# Fitting a nanobody to the toxin HicA

A tryptophan on a helix of the bacterial toxin HicA is the landmark of the site this nanobody faces.

The target sequence: MCQNNINAQSHSSLDNDIINDTILKWSKIKDILEQMRQSPNNVRFNDLCAVCDNYFGDALQRGSSHRVYKTPWLDNPRINIQNNKGKAKAYQVKQVLMAVERLEIGDKLWH

The starting nanobody: QWQLVESGGGLVQAGGSLRLSCTASGFTGIPSVMGWYRQTAGNEREWVAWIDIGGSTNYADSVKGRFTISRDNAKNTVYLQMNSLKPEDTAVYYCAAAKNYGSFFGGDAYWGQGTPVTVSS

This is the structural model for those sequences.
Amino acid sequence: MCQNNINAQSHSSLDNDIINDTILKWSKIKDILEQMRQSPNNVRFNDLCAVCDNYFGDALQRGSSHRVYKTPWLDNPRINIQNNKGKAKAYQVKQVLMAVERLEIGDKLWH
Amino acid sequence: QWQLVESGGGLVQAGGSLRLSCTASGFTGIPSVMGWYRQTAGNEREWVAWIDIGGSTNYADSVKGRFTISRDNAKNTVYLQMNSLKPEDTAVYYCAAAKNYGSFFGGDAYWGQGTPVTVSS
């Protein structure tokens, strides 16, 4: 009988669990981003929310069918996303993709 | 809350190299985004590089090809390897850490105290 999970030592598991949980969350967000790039017409609203929460932080405004996020840019545009029967609107998916890429490029596009 | 401690700054001749380190400590989690800013006298702090927990990186144009950012998640430490240094790189270098990109760039980052770098011609 082989219980491979027992071989994860207790001394490293707490630090590894925190690191692994954060990495797994980040990895799932990257997978959703890839799905958004490949098929912006077929993105679940809750998946888009998870991306926005991870990149922009807590929503400024939460309704039953929408969320509003602030951005760190000088012009301070808002990201607005809306639930359309469980799916995100494709143009909002594309707007979020552009905003995510703007964040990842850094300061040169933000001034 | 993270406390950030930088080290590795100093005086170096143009063309030389330095390696900066920054360790984050605190009671909870590890920062999803870490990176470096720098500031010269009389100017605002400018972004230099970031690295996320998944290993993605980016750099300001002024340092691309010369600086390399890396992180050791187990040590909660970020490094900046600075090669081919120029007098224009003279600045106080600040480590920054945040839970997300919006906080990192939006002024809600946690900051170190800074480590001075002087590049002489």
């Amino acid at each position: 009988m082989c219980q491979n999970n027992i071989n994860a030592q207790s001394h490293s598991s707490l630090d590894n669990d925190i690191i692994n949980d954060t990495i797994l969350k980040w990895s799932k967000i990257k997978d959703i981003l890839e799905q958004m790039r490949q098929s912006p017409n077929n993105v679940r609203f809750n998946d888009l929310c998870a991306v926005c929460d991870n990149y922009f932080g807590d929503a400024l405004q939460r309704g039953s069918s929408h969320r509003v996020y602030k951005t760190p840019w000088l012009d301070n545009p808002r990201i607005n996303i809306q639930n359309n029967k469980g799916k995100a609107k494709a143009y909002q998916v594309k707007q979020v993709l552009m905003a995510v890429e703007r964040l990842e490029i850094g300061d040169k596009l933000w001034h | 809350q993270w406390q950030l401690v930088e080290s590795g700054g100093g005086l170096v001749q143009a063309g030389g190299s330095l390696r900066l380190s920054c360790t984050a400590s605190g009671f909870t989690g590890i920062p999803s985004v870490m990176g470096w800013y720098r500031q010269t006298a009389g100017n605002e702090r400018e972004w230099v590089a970031w690295i996320d927990i998944g290993g993605s990186t980016n750099y300001a144009d002024s340092v691309k090809g010369r600086f390399t950012i890396s992180r050791d998640n187990a040590k909660n430490t970020v490094y900046l390897q600075m090669n081919s240094l120029k007098p224009e790189d003279t600045a106080v270098y600040y480590c920054a850490a945040a839970k997300n990109y919006g906080s990192f760039f939006g002024g809600d980052a946690y900051w170190g105290q800074g480590t001075p770098v002087t590049v002489s011609s």

All structures here are modeled, so read every effect on binding as a prediction rather than a measurement. Numbering is sequential along each chain, not an antibody scheme, and every change is to the binder.

## CDR1 and CDR2 around the tryptophan

The first candidate, I to K at position 53, is predicted to be strongly unfavorable. This CDR2 isoleucine rests against HicA's T22, I23 and W26, and with lysine no reliable complex emerges. A charge probably suits this largely nonpolar patch poorly.

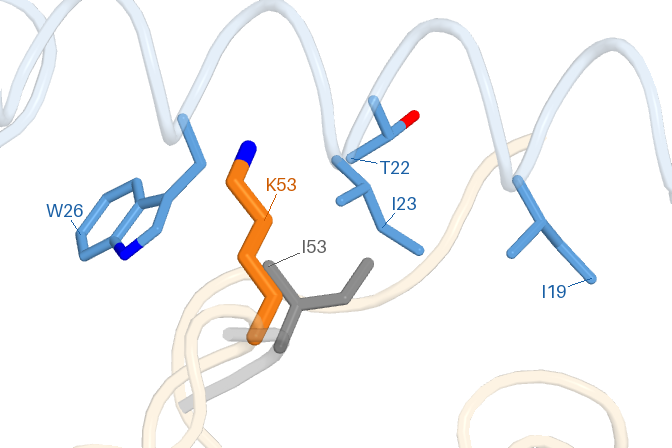
I to K at position 53, with the old side chain gray, the new one orange, and HicA's I19, T22, I23 and W26 blue. The close-ups each come from a single predicted structure, whose polar contacts are dashed; the description keeps to bonds found in a majority of the models.

With S to W at position 32, the modeled complex forms far more readily. In CDR1, serine touches only HicA's W26, whereas tryptophan reaches its T22, K25, W26, I29 and N54, hydrogen bonding to the last. The binder's Y101 gives up some packing but, like G102, gains a backbone bond to target N54. The broad ring seems to bridge two helices, and this candidate becomes the running best.

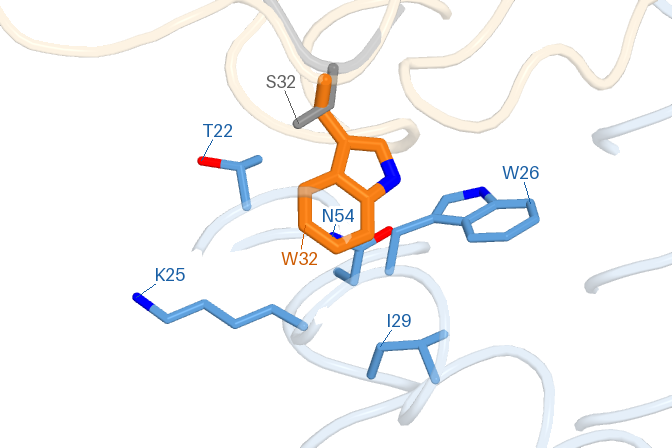
S to W at position 32, among HicA's K25, W26, I29 and N54.

For G to L at position 54, the predicted result is a large loss relative to the running best. The CDR2 glycine only grazes HicA's W26, while leucine meets its I23, W26 and K30. However, the binder's D52 loses its hold on that tryptophan, suggesting that the added bulk displaces a useful neighbor.

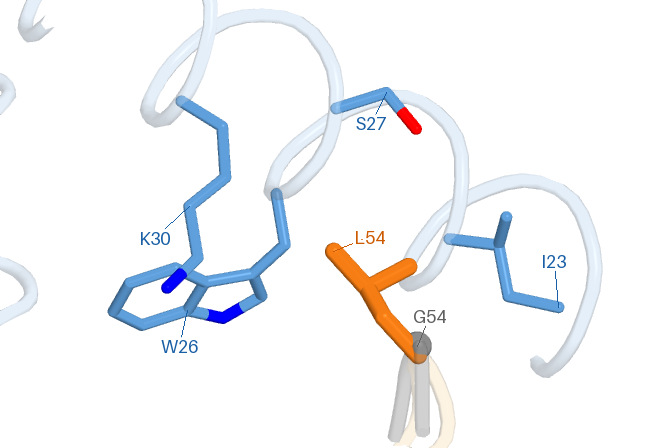
G to L at position 54, beside HicA's I23, W26 and K30.

Here is the call for W to L at position 32 with F to P at position 105: predicted binding is sharply down. Leucine retains only the contact with HicA's W26. In CDR3, proline touches target W110 but lacks phenylalanine's backbone bond to it and its packing against target L103. The whole binder shifts, and either change could be responsible.

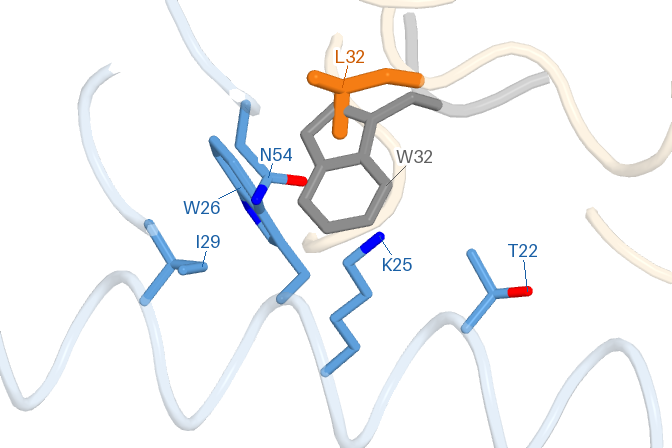
W to L at position 32, near HicA's K25, W26, I29 and N54.

## Along CDR3

Introduced together, G to A at position 102 and G to R at position 106 improve the predicted affinity. Alanine trades a backbone bond with HicA's Y55 for packing against its F56. Arginine, where glycine made little contact, hydrogen bonds to the target's F56 backbone and lies against its W110. Both changes carry forward, though their contributions cannot be separated.

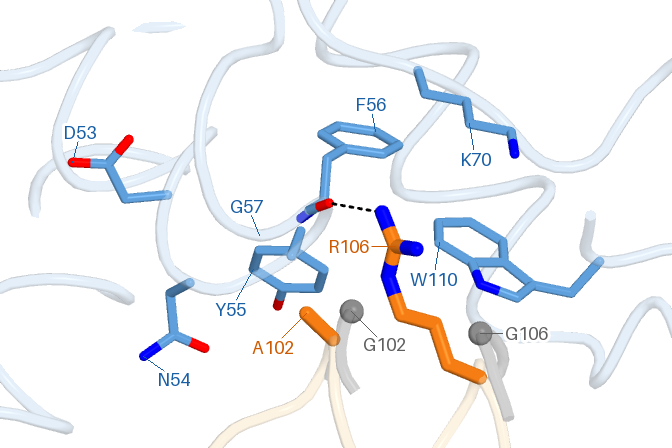
G to A at position 102 and G to R at position 106, with HicA's Y55, F56 and W110.

A to H at position 102 is computed to be unfavorable. Histidine keeps alanine's contacts and adds HicA's Y55, G57 and W110, but the binder's R106 loses its bond to the target backbone. The larger ring may crowd the arginine.

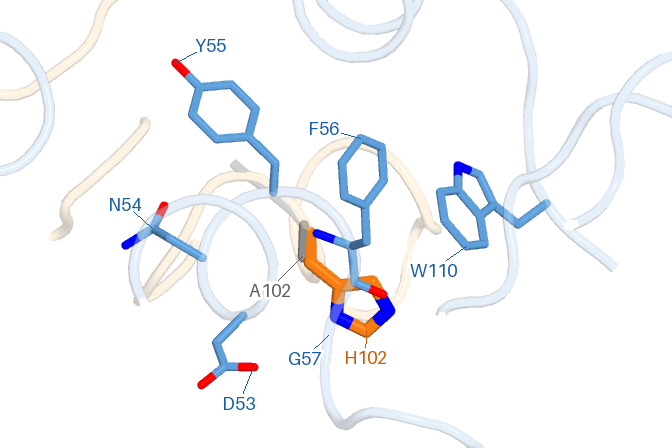
A to H at position 102, beside HicA's Y55, F56, G57 and W110.

## CDR2 and its neighboring loops

With I to W at position 53 and R to K at position 106, the complex is expected to form far less readily. The old residues touch separate patches, around HicA's I23 and F56. The variant cannot be placed on the target with confidence, so there are no new contacts to explain the result.

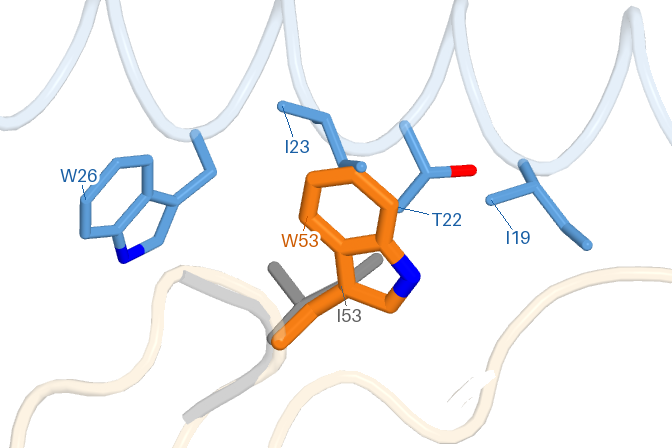
I to W at position 53, overlaid on the earlier design's pose with HicA's T22, I23 and W26.

Pairing W to S at position 32 with W to M at position 50 gives a large predicted loss. Serine again reaches only HicA's W26, and methionine in CDR2 drops the tryptophan's contact with target E104. The binder shifts, and its Y101 loses both bonds to target N54.

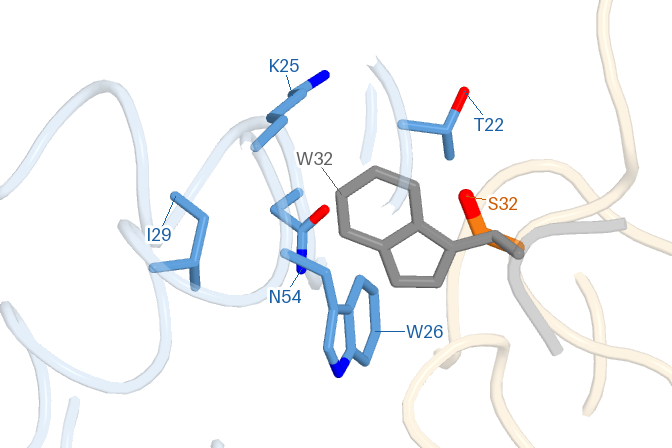
W to S at position 32, with HicA's K25, W26, I29 and N54.

For G to T at position 29 with I to M at position 53, modeled binding is far down. The CDR1 glycine brushes HicA's I18, while threonine makes no lasting contact. Methionine keeps target T22 and I23 but loses W26, as does the binder's D52, and the pose moves. Being nonpolar may not be enough at position 53, although the second change clouds that inference.

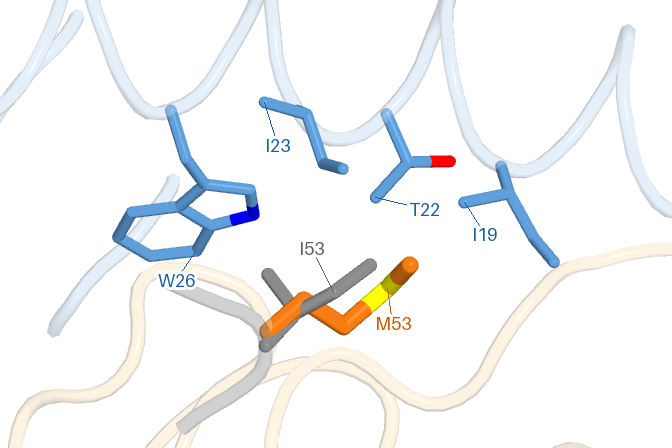
I to M at position 53, facing HicA's T22, I23 and W26.

Together, W to R at position 50 and R to K at position 106 compromise the predicted affinity. Arginine replaces packing against HicA's E104 with a bond to its backbone, and lysine leaves target F56 and W110 for P72. The binder's D52 also loses its links to target W26 and K30.

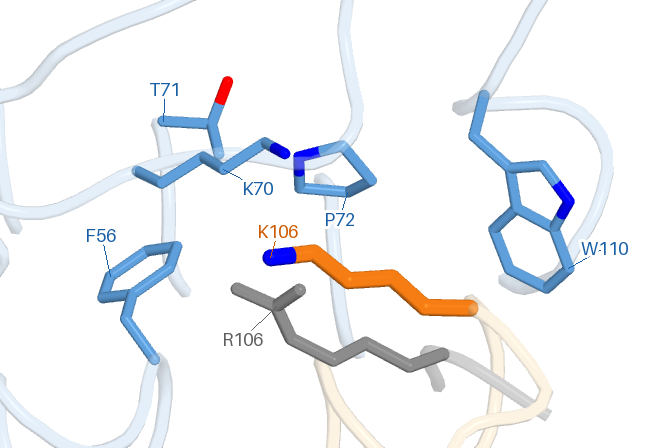
R to K at position 106, near HicA's F56, P72 and W110.

## The flanks of CDR1 and the middle of CDR2

T to S at position 28 with V to I at position 33 is predicted to be favorable. Threonine skims HicA's I18, but neither valine nor the two new CDR1 residues hold a contact with the target. The binder's Y101 gains a hydrogen bond to target W26, so the effect may be indirect; the contacts do not show how. This candidate becomes the running best.

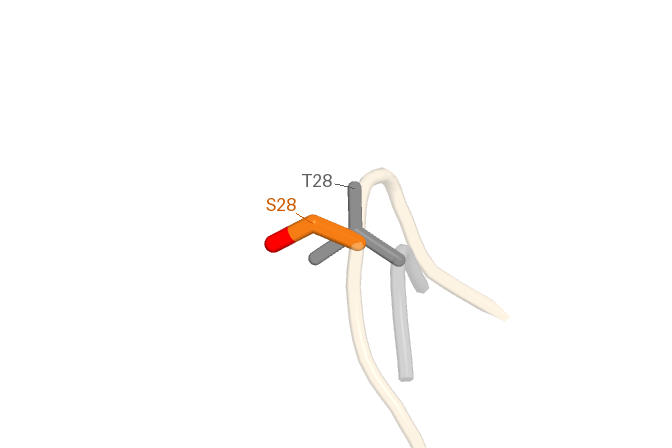
T to S at position 28, with no HicA residue close enough to draw.

After I to D at position 53 and N to G at position 100, the modeled complex forms far less readily. Isoleucine's nonpolar side chain and asparagine's, which lies against HicA's N54, are both gone, and no dependable pose remains. As with lysine, charge at position 53 is a plausible cause.

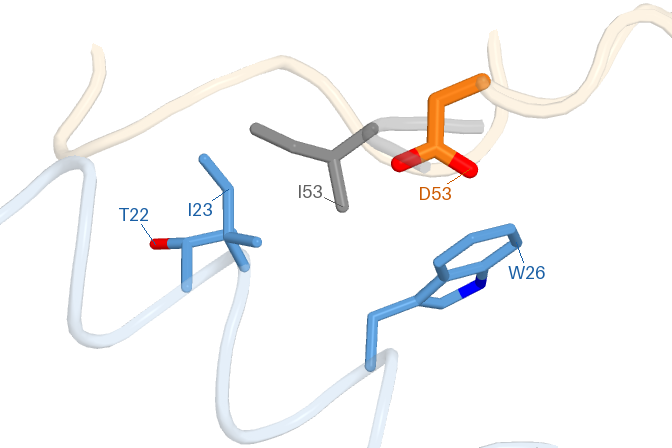
I to D at position 53, beside HicA's T22, I23 and W26.

For D to E at position 52, the computed result is a large loss. Glutamate keeps aspartate's hydrogen bond and packing with HicA's W26 and adds a salt bridge to its K30. Elsewhere, binder W50 loses its bond to target E104, and binder N100 leaves target N54. One extra methylene may be enough to nudge the loops out of place.

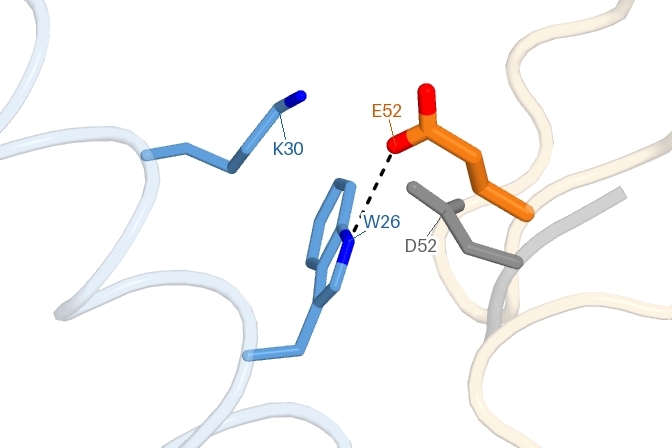
D to E at position 52, with HicA's W26 and K30.

## Where CDR1 meets CDR3

The call for W to S at position 32 with R to G at position 106 is that predicted binding falls steeply. Serine keeps only HicA's W26, and glycine swaps arginine's contacts for a faint touch on target P72. The binder shifts, and its Y101 loses hydrogen bonds to target W26 and K30.

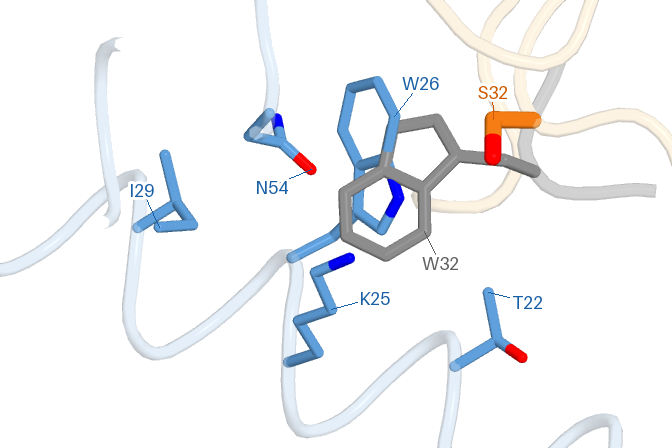
W to S at position 32, among HicA's K25, W26, I29 and N54.

Introducing A to L at position 102 and F to R at position 105 severely compromises the expected affinity. Leucine touches HicA's F56 and P72 but lacks alanine's backbone bond to its N54. Arginine bonds to the backbone of target G106 while giving up phenylalanine's contacts with target L103, E104 and W110.

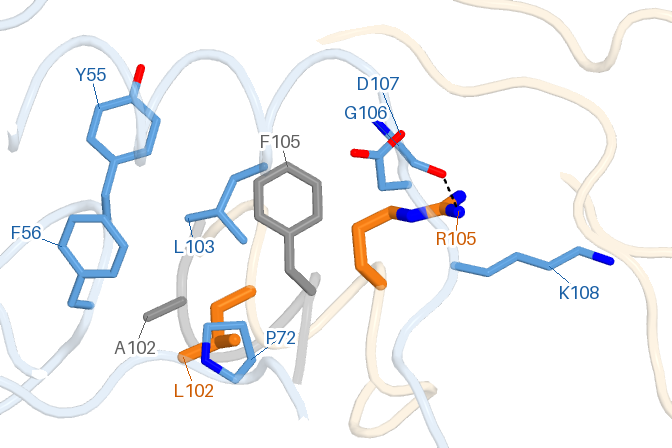
A to L at position 102 and F to R at position 105, with HicA's F56, P72, L103 and G106.

G to T at position 54 with Y to W at position 101 is strongly unfavorable in the prediction. Threonine presses on HicA's W26, which glycine hardly reaches. Tryptophan, lacking tyrosine's hydroxyl, loses the hydrogen bonds to target W26 and K30 and forms one to Y55. The pose shifts, and binder R106 loses its bond to target F56.

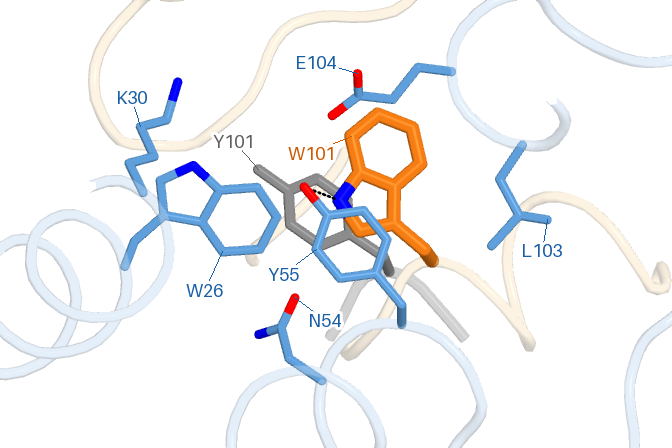
Y to W at position 101, amid HicA's W26, K30, N54 and Y55.

With W to I at position 32 and I to L at position 33, the complex is predicted to form far less readily. Position 33 still makes no lasting contact, and isoleucine at 32 touches only HicA's W26. Like serine and leucine, it appears too small to span the two helices.

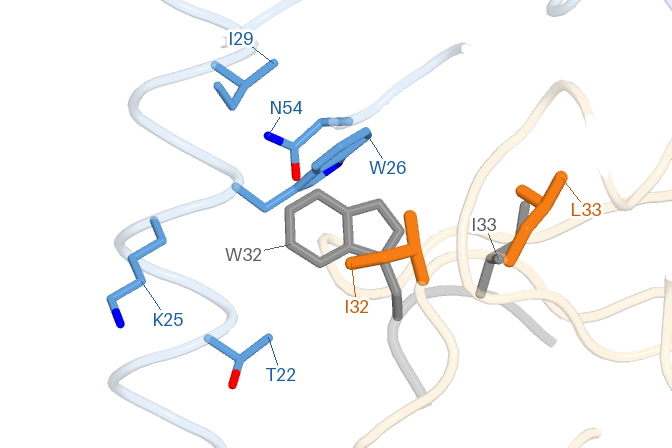
W to I at position 32 and I to L at position 33, near HicA's W26, I29 and N54.

## What HicA asks of a binder

The best design overall carries S28, W32, I33, A102 and R106. It is predicted to bind far better than the start, through a confidently modeled interface.

Its sequence: QWQLVESGGGLVQAGGSLRLSCTASGFSGIPWIMGWYRQTAGNEREWVAWIDIGGSTNYADSVKGRFTISRDNAKNTVYLQMNSLKPEDTAVYYCAAAKNYASFFRGDAYWGQGTPVTVSS

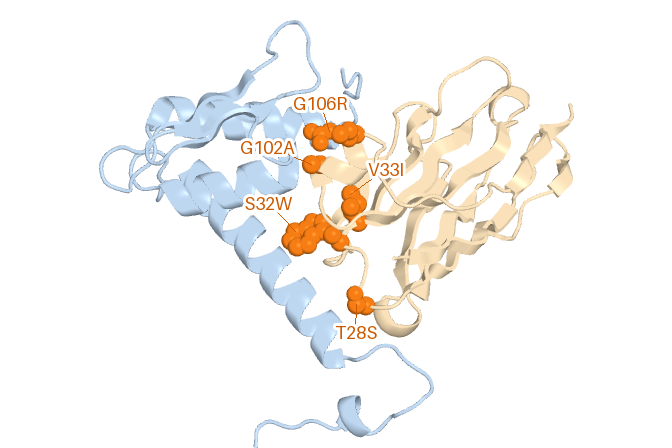
The final complex, with HicA pale blue, the nanobody pale orange, and side chains that differ from the start as orange spheres.

The predictions favor a binder that surrounds HicA's W26. Tryptophan at position 32 has the clearest support, stretching from that helix to target N54. Alongside it, they favor a branched, nonpolar isoleucine at 53, a short aspartate at 52, glycine at 54 and a hydrogen-bonding tyrosine at 101.

Farther out, the favored binder has aromatic W50 and F105 against target E104, a small A102 against target F56, and a long R106 reaching target F56 and W110. These preferences, like those for binder Y101, S28 and I33, rest mostly on paired changes.

The models argue against smaller residues at 32, charge at 53, a longer acid at 52, and bulk at 54 or 102. Extra contacts at one position are a poor trade when they cost the neighbors their hydrogen bonds.